Designing a minibinder against a Vibrio type III secretion system protein

The site on this Vibrio type III secretion system protein poses a mixed chemical problem. It combines a strand edge whose backbone can take hydrogen-bond partners, a neighbouring helix with exposed leucines, and a scattering of charged and polar side chains. A binder has to cover the nonpolar surface without leaving polar groups buried and unpaired. All structures and binding outcomes described here are computed predictions, and none comes from a laboratory measurement.

Target sequence: MDLQVLRNVEQLVSLLRLPQTEVAEILEIHQSPYGLRLEVIGERLMLTSWLLEIDSLELDYALKQNQPERFKGLPQRLFIIKNKLFISALCPSQFDARQWFWVCKKQREFLIQLVGGKNVCQ

Starting minibinder, 69 residues: QKYRFFKTSLVHDGYIYKNGKKYFVSNIPIDDEEFAERLAKRLRKYGKAIVKEIDGWFVVTFTFLSPLN

The two are predicted to dock like this:
């Protein structure tokens, strides 16, 4: 793993306020019913968030919200495996730890809105 | 426990044009056919939804009723 990538991942772990985490090319954080996976691919980071037990949720709203503008042009890929909804993005190589943190935060916000239903906060 | 995200080139989100208006199309690969069909059924009240099997995945393709504008 490149030294600069390692330092940036360490900074991301700090921003996420994770306990003394051994930095590796793959990190998984389980915060049921949510989760986050960080995977280093060359100089890029793949950020994947998930939500468990989605079969009773209204996913039509989530699909409408997964438009490029919501993520400032960074495409998000949705997929469903064993009743879990995943939202994943492969970040550009020029992203730094704060931009990665922003992506993680936006992914989690996207998933949280599914649990609360559509415009509950409005 | 499987956290496998799929192959990047499997399916892509995109746009279609109808009467000069641009519509967003979402493609969601799903490992279970029954789940995919139930999701598509629910989505049809909000737009066009179909299920196609591609490379062992059941892909739900959903187009909203309204254009992106």
């Amino acid at each position: 793993m490149d030294l600069q990538v390692l330092r940036n991942v360490e900074q991301l772990v700090s921003l996420l306020r994770l306990p003394q985490t051994e930095v590796a090319e793959i990190l998984e954080i389980h915060q049921s019913p949510y989760g986050l996976r960080l995977e280093v691919i060359g100089e890029r980071l793949m950020l994947t968030s998930w939500l468990l037990e989605i079969d009773s949720l209204e996913l039509d709203y989530a699909l409408k919200q997964n438009q490029p503008e919501r993520f400032k042009g960074l495409p998000q890929r949705l997929f469903i495996i064993k009743n879990k909804l995943f939202i994943s993005a492969l970040c550009p190589s020029q992203f730094d730890a704060r931009q990665w943190f922003w992506v993680c935060k936006k992914q989690r916000e996207f998933l949280i809105q599914l649990v609360g239903g559509k415009n509950v906060c409005q | 426990q499987k956290y496998r995200f799929f192959k990047t080139s499997l399916v892509h989100d995109g746009y279609i044009y109808k009467n000069g208006k641009k519509y967003f199309v979402s493609n969601i690969p799903i490992d279970d056919e029954e789940f995919a069909e139930r999701l598509a059924k629910r989505l049809r009240k909000y737009g066009k939804a179909i299920v196609k099997e591609i490379d062992g995945w059941f892909v739900v393709t959903f187009t909203f009723l309204s254009p992106l504008n």

In the starting model, the binder's second strand runs alongside the target, with binder Pro29 and Asp31 making backbone hydrogen bonds to target Ile80. Binder Ile28 lies against target Leu63, Leu78 and Ile80, while the binder's helix contributes Phe35, Leu39, Leu43 and Tyr46. Each step makes one binder mutation in the current lead, the best design so far, and is judged against that lead.

The first step, L39P, is predicted to be neutral. In the binder's helix, proline touches target Leu59 as leucine does. Binder Ile28 also reaches Leu59, and at target Asp60 a salt bridge from binder Arg42 replaces a contact from Tyr46. Proline usually strains a helix, but no net cost shows here. The starting design remains the current lead.

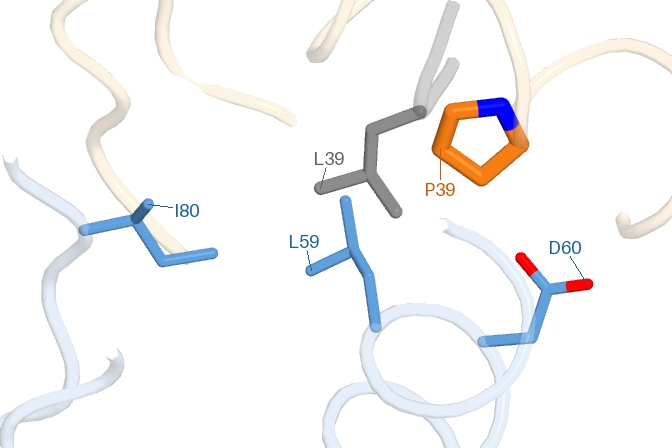
L39P near target Leu59, Asp60 and Ile80, with the old side chain in gray, the new one in orange and target residues in blue. These views use one predicted model apiece and draw its polar contacts as dashes; the text goes by what most predictions agree on, which may be fewer bonds.

S26Q, on the second strand, comes out ahead in the prediction. Serine makes no lasting contact with the target, whereas glutamine hydrogen-bonds to target Asn66 and to the backbone of Leu63. The longer side chain probably carries its amide across a gap that serine cannot span. This variant becomes the current lead.

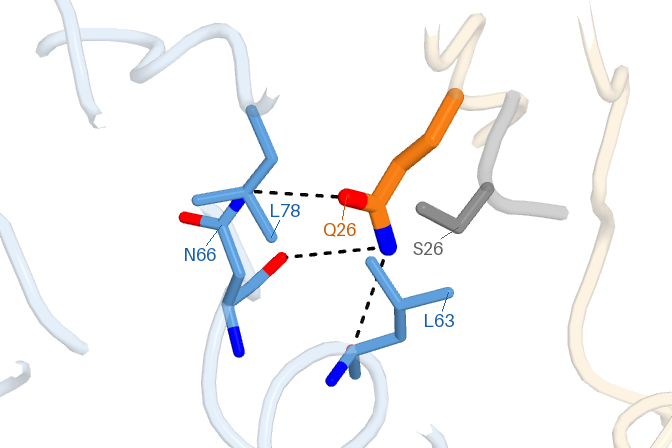
S26Q with target Leu63, Asn66 and Leu78.

With D13W, the design is predicted to bind worse. Binder Asp13, in the loop before the first strand, forms a salt bridge with target Arg77, and tryptophan gives this up to rest on target Pro75. The new nonpolar contact seems a poor exchange for the charge pair, so Asp13 stays.

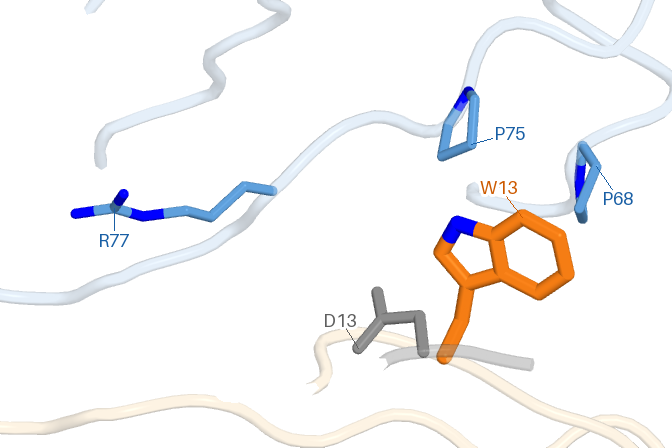
D13W beside target Pro68, Pro75 and Arg77.

V11P, in the same loop, is predicted to be beneficial. Valine only grazes target Arg77, but with proline the backbone at this position hydrogen-bonds to it. Binder Tyr3 also meets target Phe86, and binder Arg4 reaches target Glu39 and Met46, although binder Phe5 leaves target Thr48. Proline may hold the loop in a shape that suits the target. The mutation joins S26Q in the current lead.

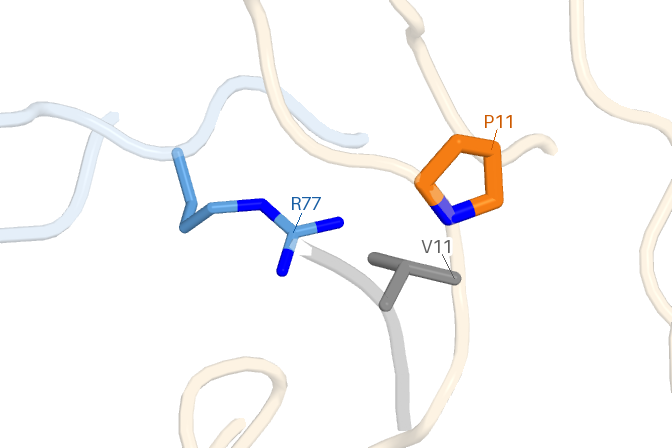
V11P next to target Arg77.

The T8E step comes out behind in the prediction and is dropped. Threonine in this binder loop lies at the fringe of target Arg77, and glutamate merely brushes Arg77 and Leu90 without forming a salt bridge. The recently gained contacts of binder Tyr3 and Arg4 disappear, which may outweigh binder Phe5 settling onto target Thr48 and Phe86.

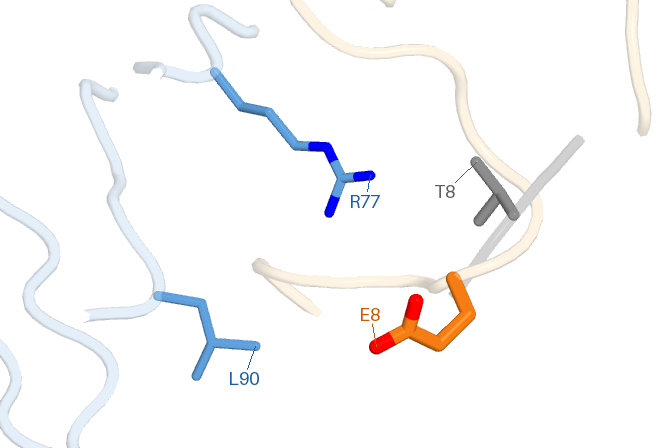
T8E with target Arg77 and Leu90.

In the binder's helix, L43Y is predicted to be deleterious. Leucine sits against target Asp60 and Leu63, while tyrosine finds no stable contact, and binder Phe5 and His12 lose contacts with target Arg77. The long, rigid ring probably fits poorly where the branched aliphatic side chain sits. Leu43 is retained.

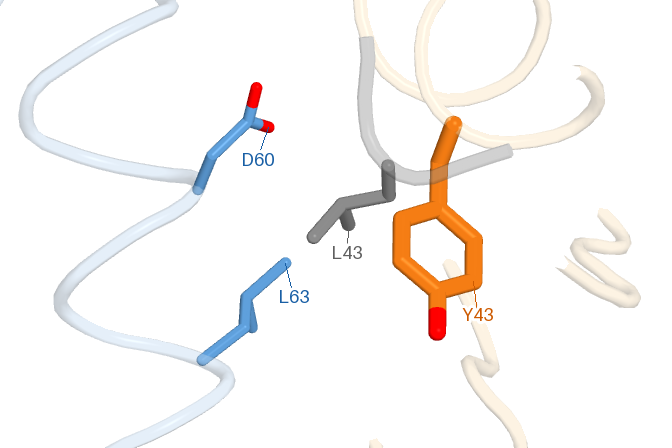
L43Y facing target Asp60 and Leu63.

F35Y, also in the helix, is predicted to bind worse than the current lead. Phenylalanine covers target Ile54, Leu59 and Ile80, but tyrosine keeps only Ile80 of these and touches Asn83. Some contacts of binder Tyr3, Arg4 and Phe5 go too. The added hydroxyl may draw the ring off the hydrophobic patch toward more polar surroundings.

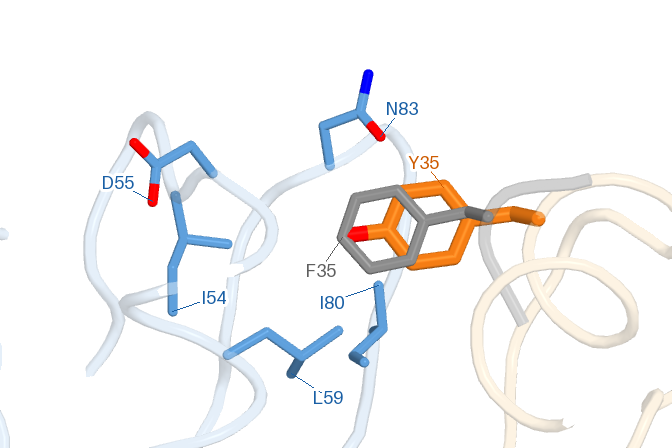
F35Y among target Ile54, Asp55, Leu59, Ile80 and Asn83.

F35W, at the same position, falls behind in the prediction. Tryptophan keeps all of phenylalanine's partners and adds target Asp55, so its own contacts do not explain the result. Binder Phe62, however, loses target Leu63, suggesting that the larger ring disturbs packing further along the interface. The current lead keeps Phe35.

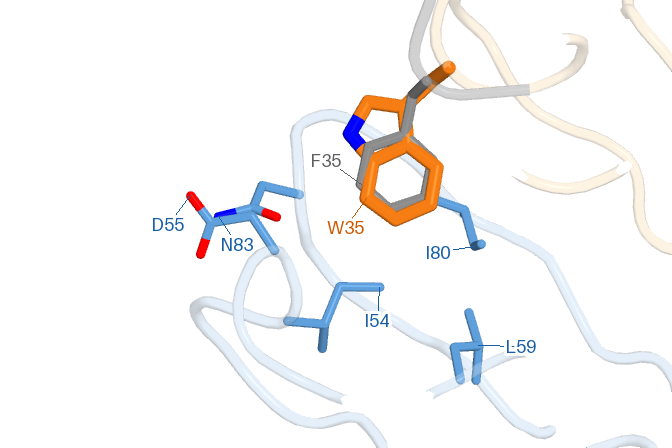
F35W among target Ile54, Asp55, Leu59, Ile80 and Asn83.

F62N, on the binder's fourth strand, is predicted to be strongly deleterious. Phenylalanine lies on target Leu63, and with asparagine the binder can no longer be placed reliably, so there are no new contacts to read. A small polar amide may fail both to cover the leucine and to support the binder's own fold. The mutation is discarded.

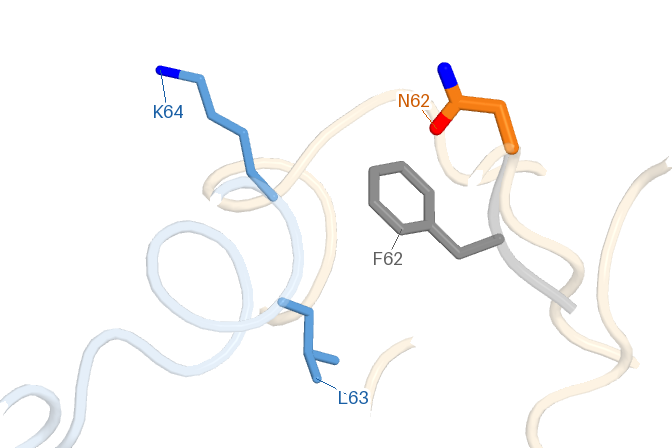
F62N laid onto the earlier design's pose, with target Leu63 and Lys64.

P11D comes out far behind in the prediction. The backbone hydrogen bond from this loop position to target Arg77 vanishes, and binder Phe5 loses its hold on that arginine as well. Despite its complementary charge, aspartate finds no steady partner. Together with the valine result, this suggests that the position matters for the loop shape it sets, and Pro11 stays.

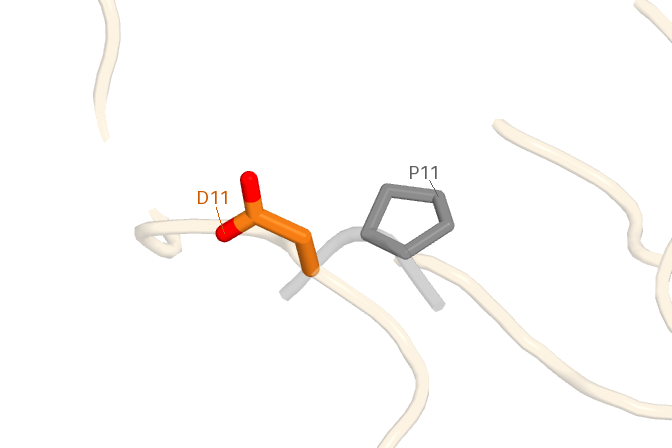
P11D, with no target residue close enough to be drawn.

On the second strand, I30K is predicted to bind much worse and is set aside. Isoleucine presses against target Ile80, between the binder residues that pair with that residue's backbone. The lysine variant yields no trustworthy model of the complex. A plausible reason is that a charged, flexible side chain is costly in this nonpolar contact and unsettles the strand pairing around it.

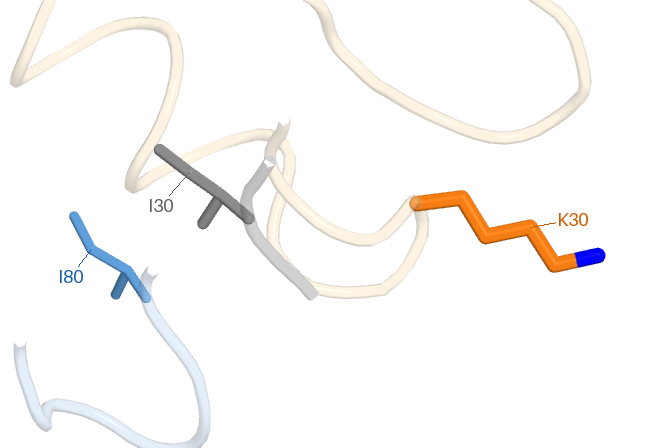
I30K laid onto the earlier design's pose, with target Ile80.

Just past that strand, D31W is predicted to be deleterious. Tryptophan preserves the backbone pairing with target Ile80 and the contact with Ile81, but lacks aspartate's hydrogen bond to the backbone of Lys82. Polar links from binder His12 to target Arg77 and from binder Lys45 to target Asp60 also go. A small hydrogen-bond acceptor appears to suit this spot better than bulk, and Asp31 is kept.

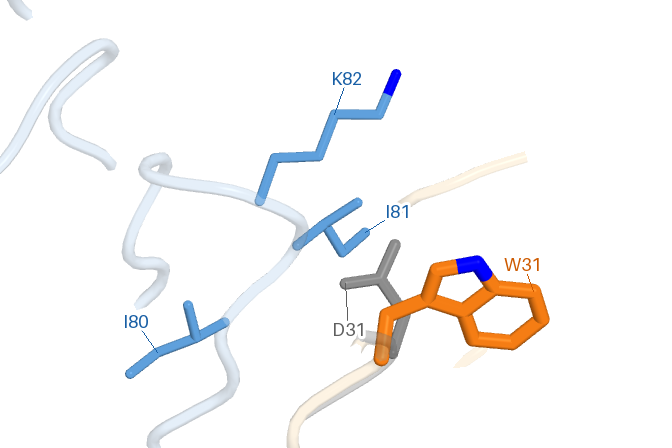
D31W alongside target Ile80, Ile81 and Lys82.

F6P, in the binder's N-terminal loop, is predicted to bind better. Phenylalanine touches target Met46, Arg77, Ser88, Ala89 and Leu90, whereas proline rests on Arg77 and Phe79, and the binder shifts its pose. Binder Tyr3 gains target Lys84, and binder Phe5 gains target Arg37 and Thr48 while losing its backbone bond to Arg77. Binder Arg4 lets go of target Glu39 and Met46. The benefit may come from how the whole loop is reseated, since proline itself covers less. F6P is carried forward with V11P and S26Q.

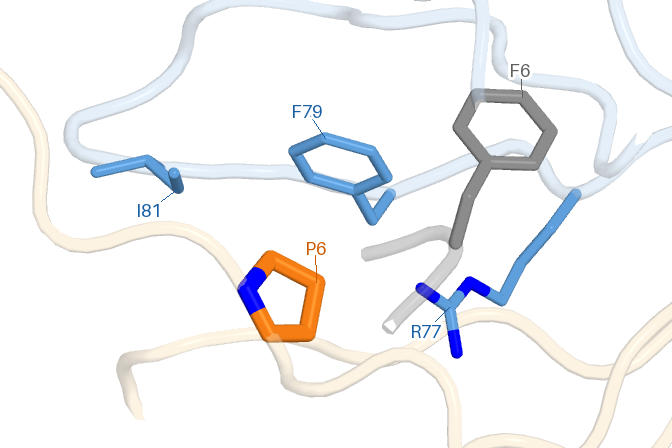
F6P with the old binder laid onto the new pose, showing target Arg77, Phe79 and Ile81.

P6L puts the design far behind in the prediction. Leucine still touches target Arg77 and Phe79 and even adds a backbone hydrogen bond to Arg77, but binder Tyr3 and Phe5 lose the contacts that arrive with proline. As both leucine and phenylalanine trail proline, backbone restraint probably counts for more here than hydrophobic size. Pro6 remains.

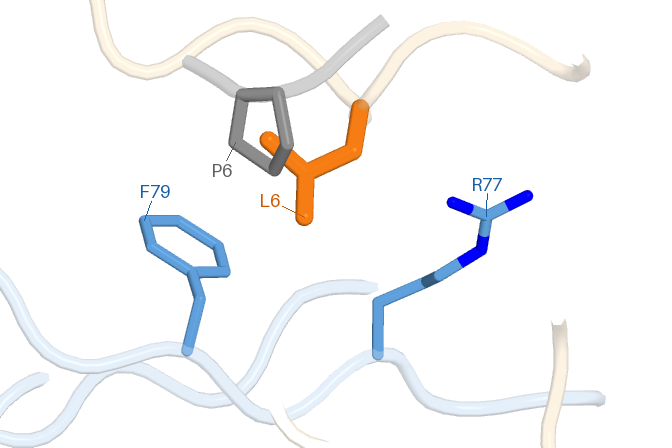
P6L with the old binder laid onto the new pose, showing target Arg77 and Phe79.

P29E, on the second strand, is predicted to be strongly deleterious. Proline nestles against target Arg77 and Phe79. Glutamate keeps the backbone bond to Ile80 but trades that packing for a salt bridge to Arg77. Binder Pro6 and Leu10 lose their contacts with the arginine, so the new charge pair may come at the expense of the loop around it. The current lead is unchanged.

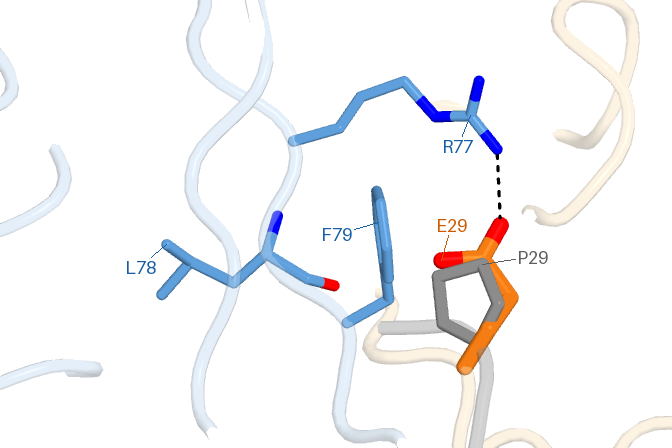
P29E with target Arg77, Leu78 and Phe79.

Near the binder's C terminus, L68V comes out about level in the prediction. Leucine only skims target Gln67 and Pro68, and the shorter valine has no regular partner. There is apparently little to lose at this peripheral position, and the mutation is not carried forward.

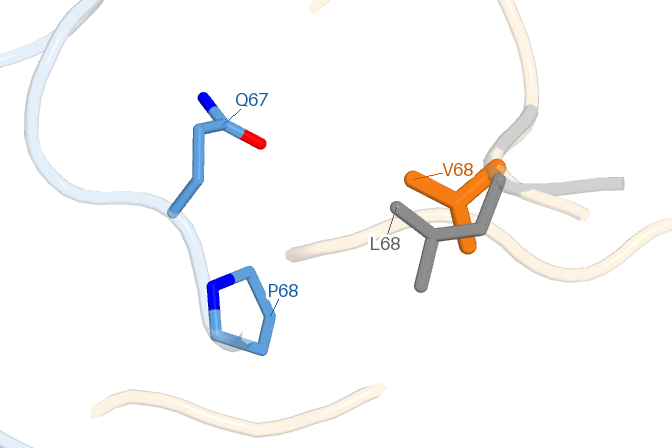
L68V near target Gln67 and Pro68.

With Q26E, predicted binding is much worse. Glutamate still touches target Leu63 and hydrogen-bonds to Asn66, but the bond to the Leu63 backbone is gone, as is the backbone pairing of binder Asp13 with target Gln76. Glutamine's amide can donate a hydrogen bond to a backbone carbonyl, which a charged carboxylate cannot. Serine and glutamate together suggest that this strand position needs both reach and a donor, and Gln26 is kept.

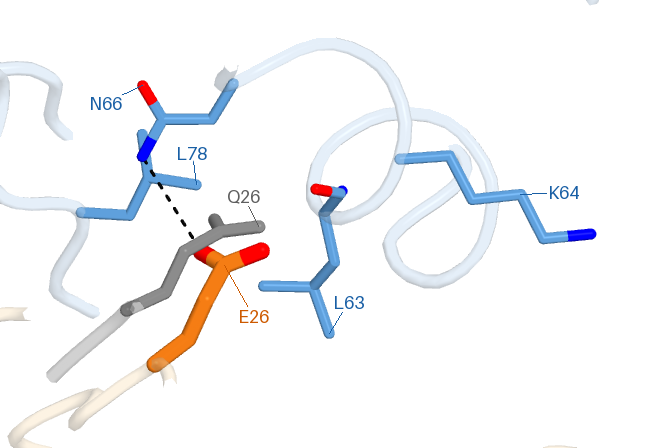
Q26E with target Leu63, Lys64, Asn66 and Leu78.

P29F lands far behind in the prediction and is not adopted. Phenylalanine retains proline's contacts with target Arg77, Phe79 and Ile80 and adds a backbone bond to Leu78, so the local contacts offer no explanation. As with glutamate, though, binder Pro6 leaves target Arg77 and binder Thr8 leaves target Ile41. Compact Pro29 may be what leaves room for the N-terminal loop to settle.

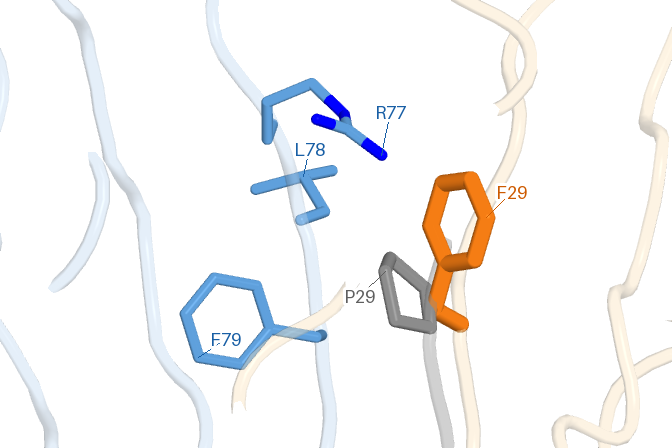
P29F with target Arg77, Leu78 and Phe79.

N27Y, on the second strand, is predicted to bind worse. Asparagine and tyrosine alike make only glancing contact with target Arg77 and Leu78. Binder Pro6, Thr8 and His12 lose contacts while Phe5, Pro11 and Tyr15 gain others, which hints at an indirect effect on the loop without establishing a cause. Asn27 stays.

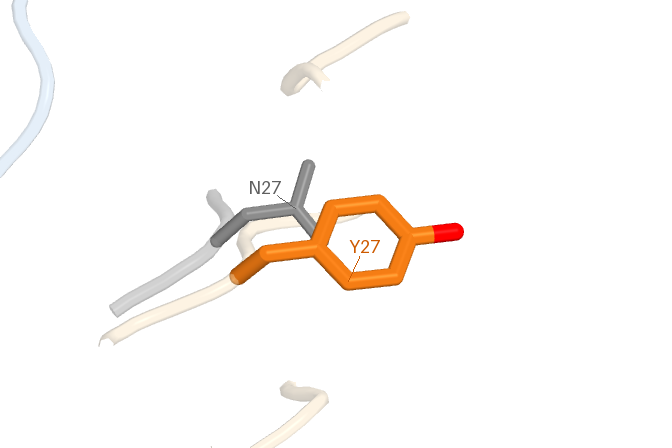
N27Y, with no target residue close enough to be drawn.

The best design in the series carries F6P/V11P/S26Q and comes out far ahead of the starting design in the prediction, with a confidently modelled interface.

Its sequence: QKYRFPKTSLPHDGYIYKNGKKYFVQNIPIDDEEFAERLAKRLRKYGKAIVKEIDGWFVVTFTFLSPLN

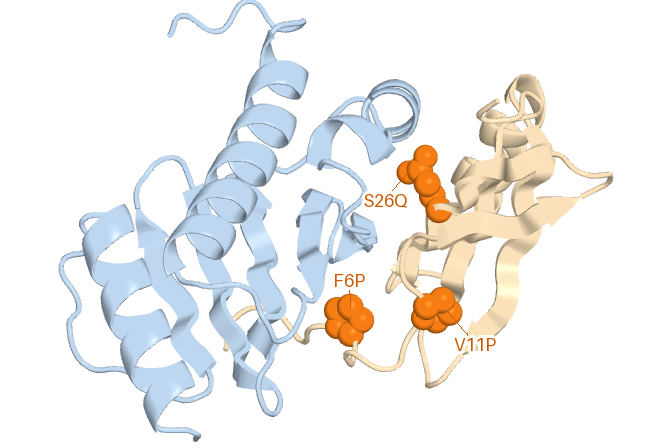
The whole final complex, with the target in pale blue, the binder in pale orange and the side chains that differ from the start as orange spheres.

For this target, the predictions favor a binder strand that pairs with the backbone of target Ile80. On the binder, that means compact Pro29, hydrophobic Ile28 and Ile30, and a small acceptor, Asp31, for the backbone of target Lys82. They also favor nonpolar cover over target Leu59 and Leu63, supplied by binder Phe35, Leu43 and Phe62 among others, and a long neutral amide at binder position 26 to bridge target Asn66 and the Leu63 backbone. Around target Arg77 and Phe79, the preferred binder loop has prolines at positions 6 and 11 and aspartate at 13. The prolines probably act through shape, since in the best design the backbone bonds to Arg77 come from binder Lys7 and Leu10, while Tyr3 and Phe5 spread over the target's sheet.

Binder positions 39 and 68 tolerate the substitutions tried. The predictions disfavor the added charges tried at positions 8, 11, 26, 29 and 30, larger aromatic side chains at 13, 27, 29, 31, 35 and 43, leucine at 6, and a small polar residue at 62. An extra salt bridge or hydrogen bond is best judged by what happens to the rest of the interface, because several variants gain one and are still predicted to bind much worse.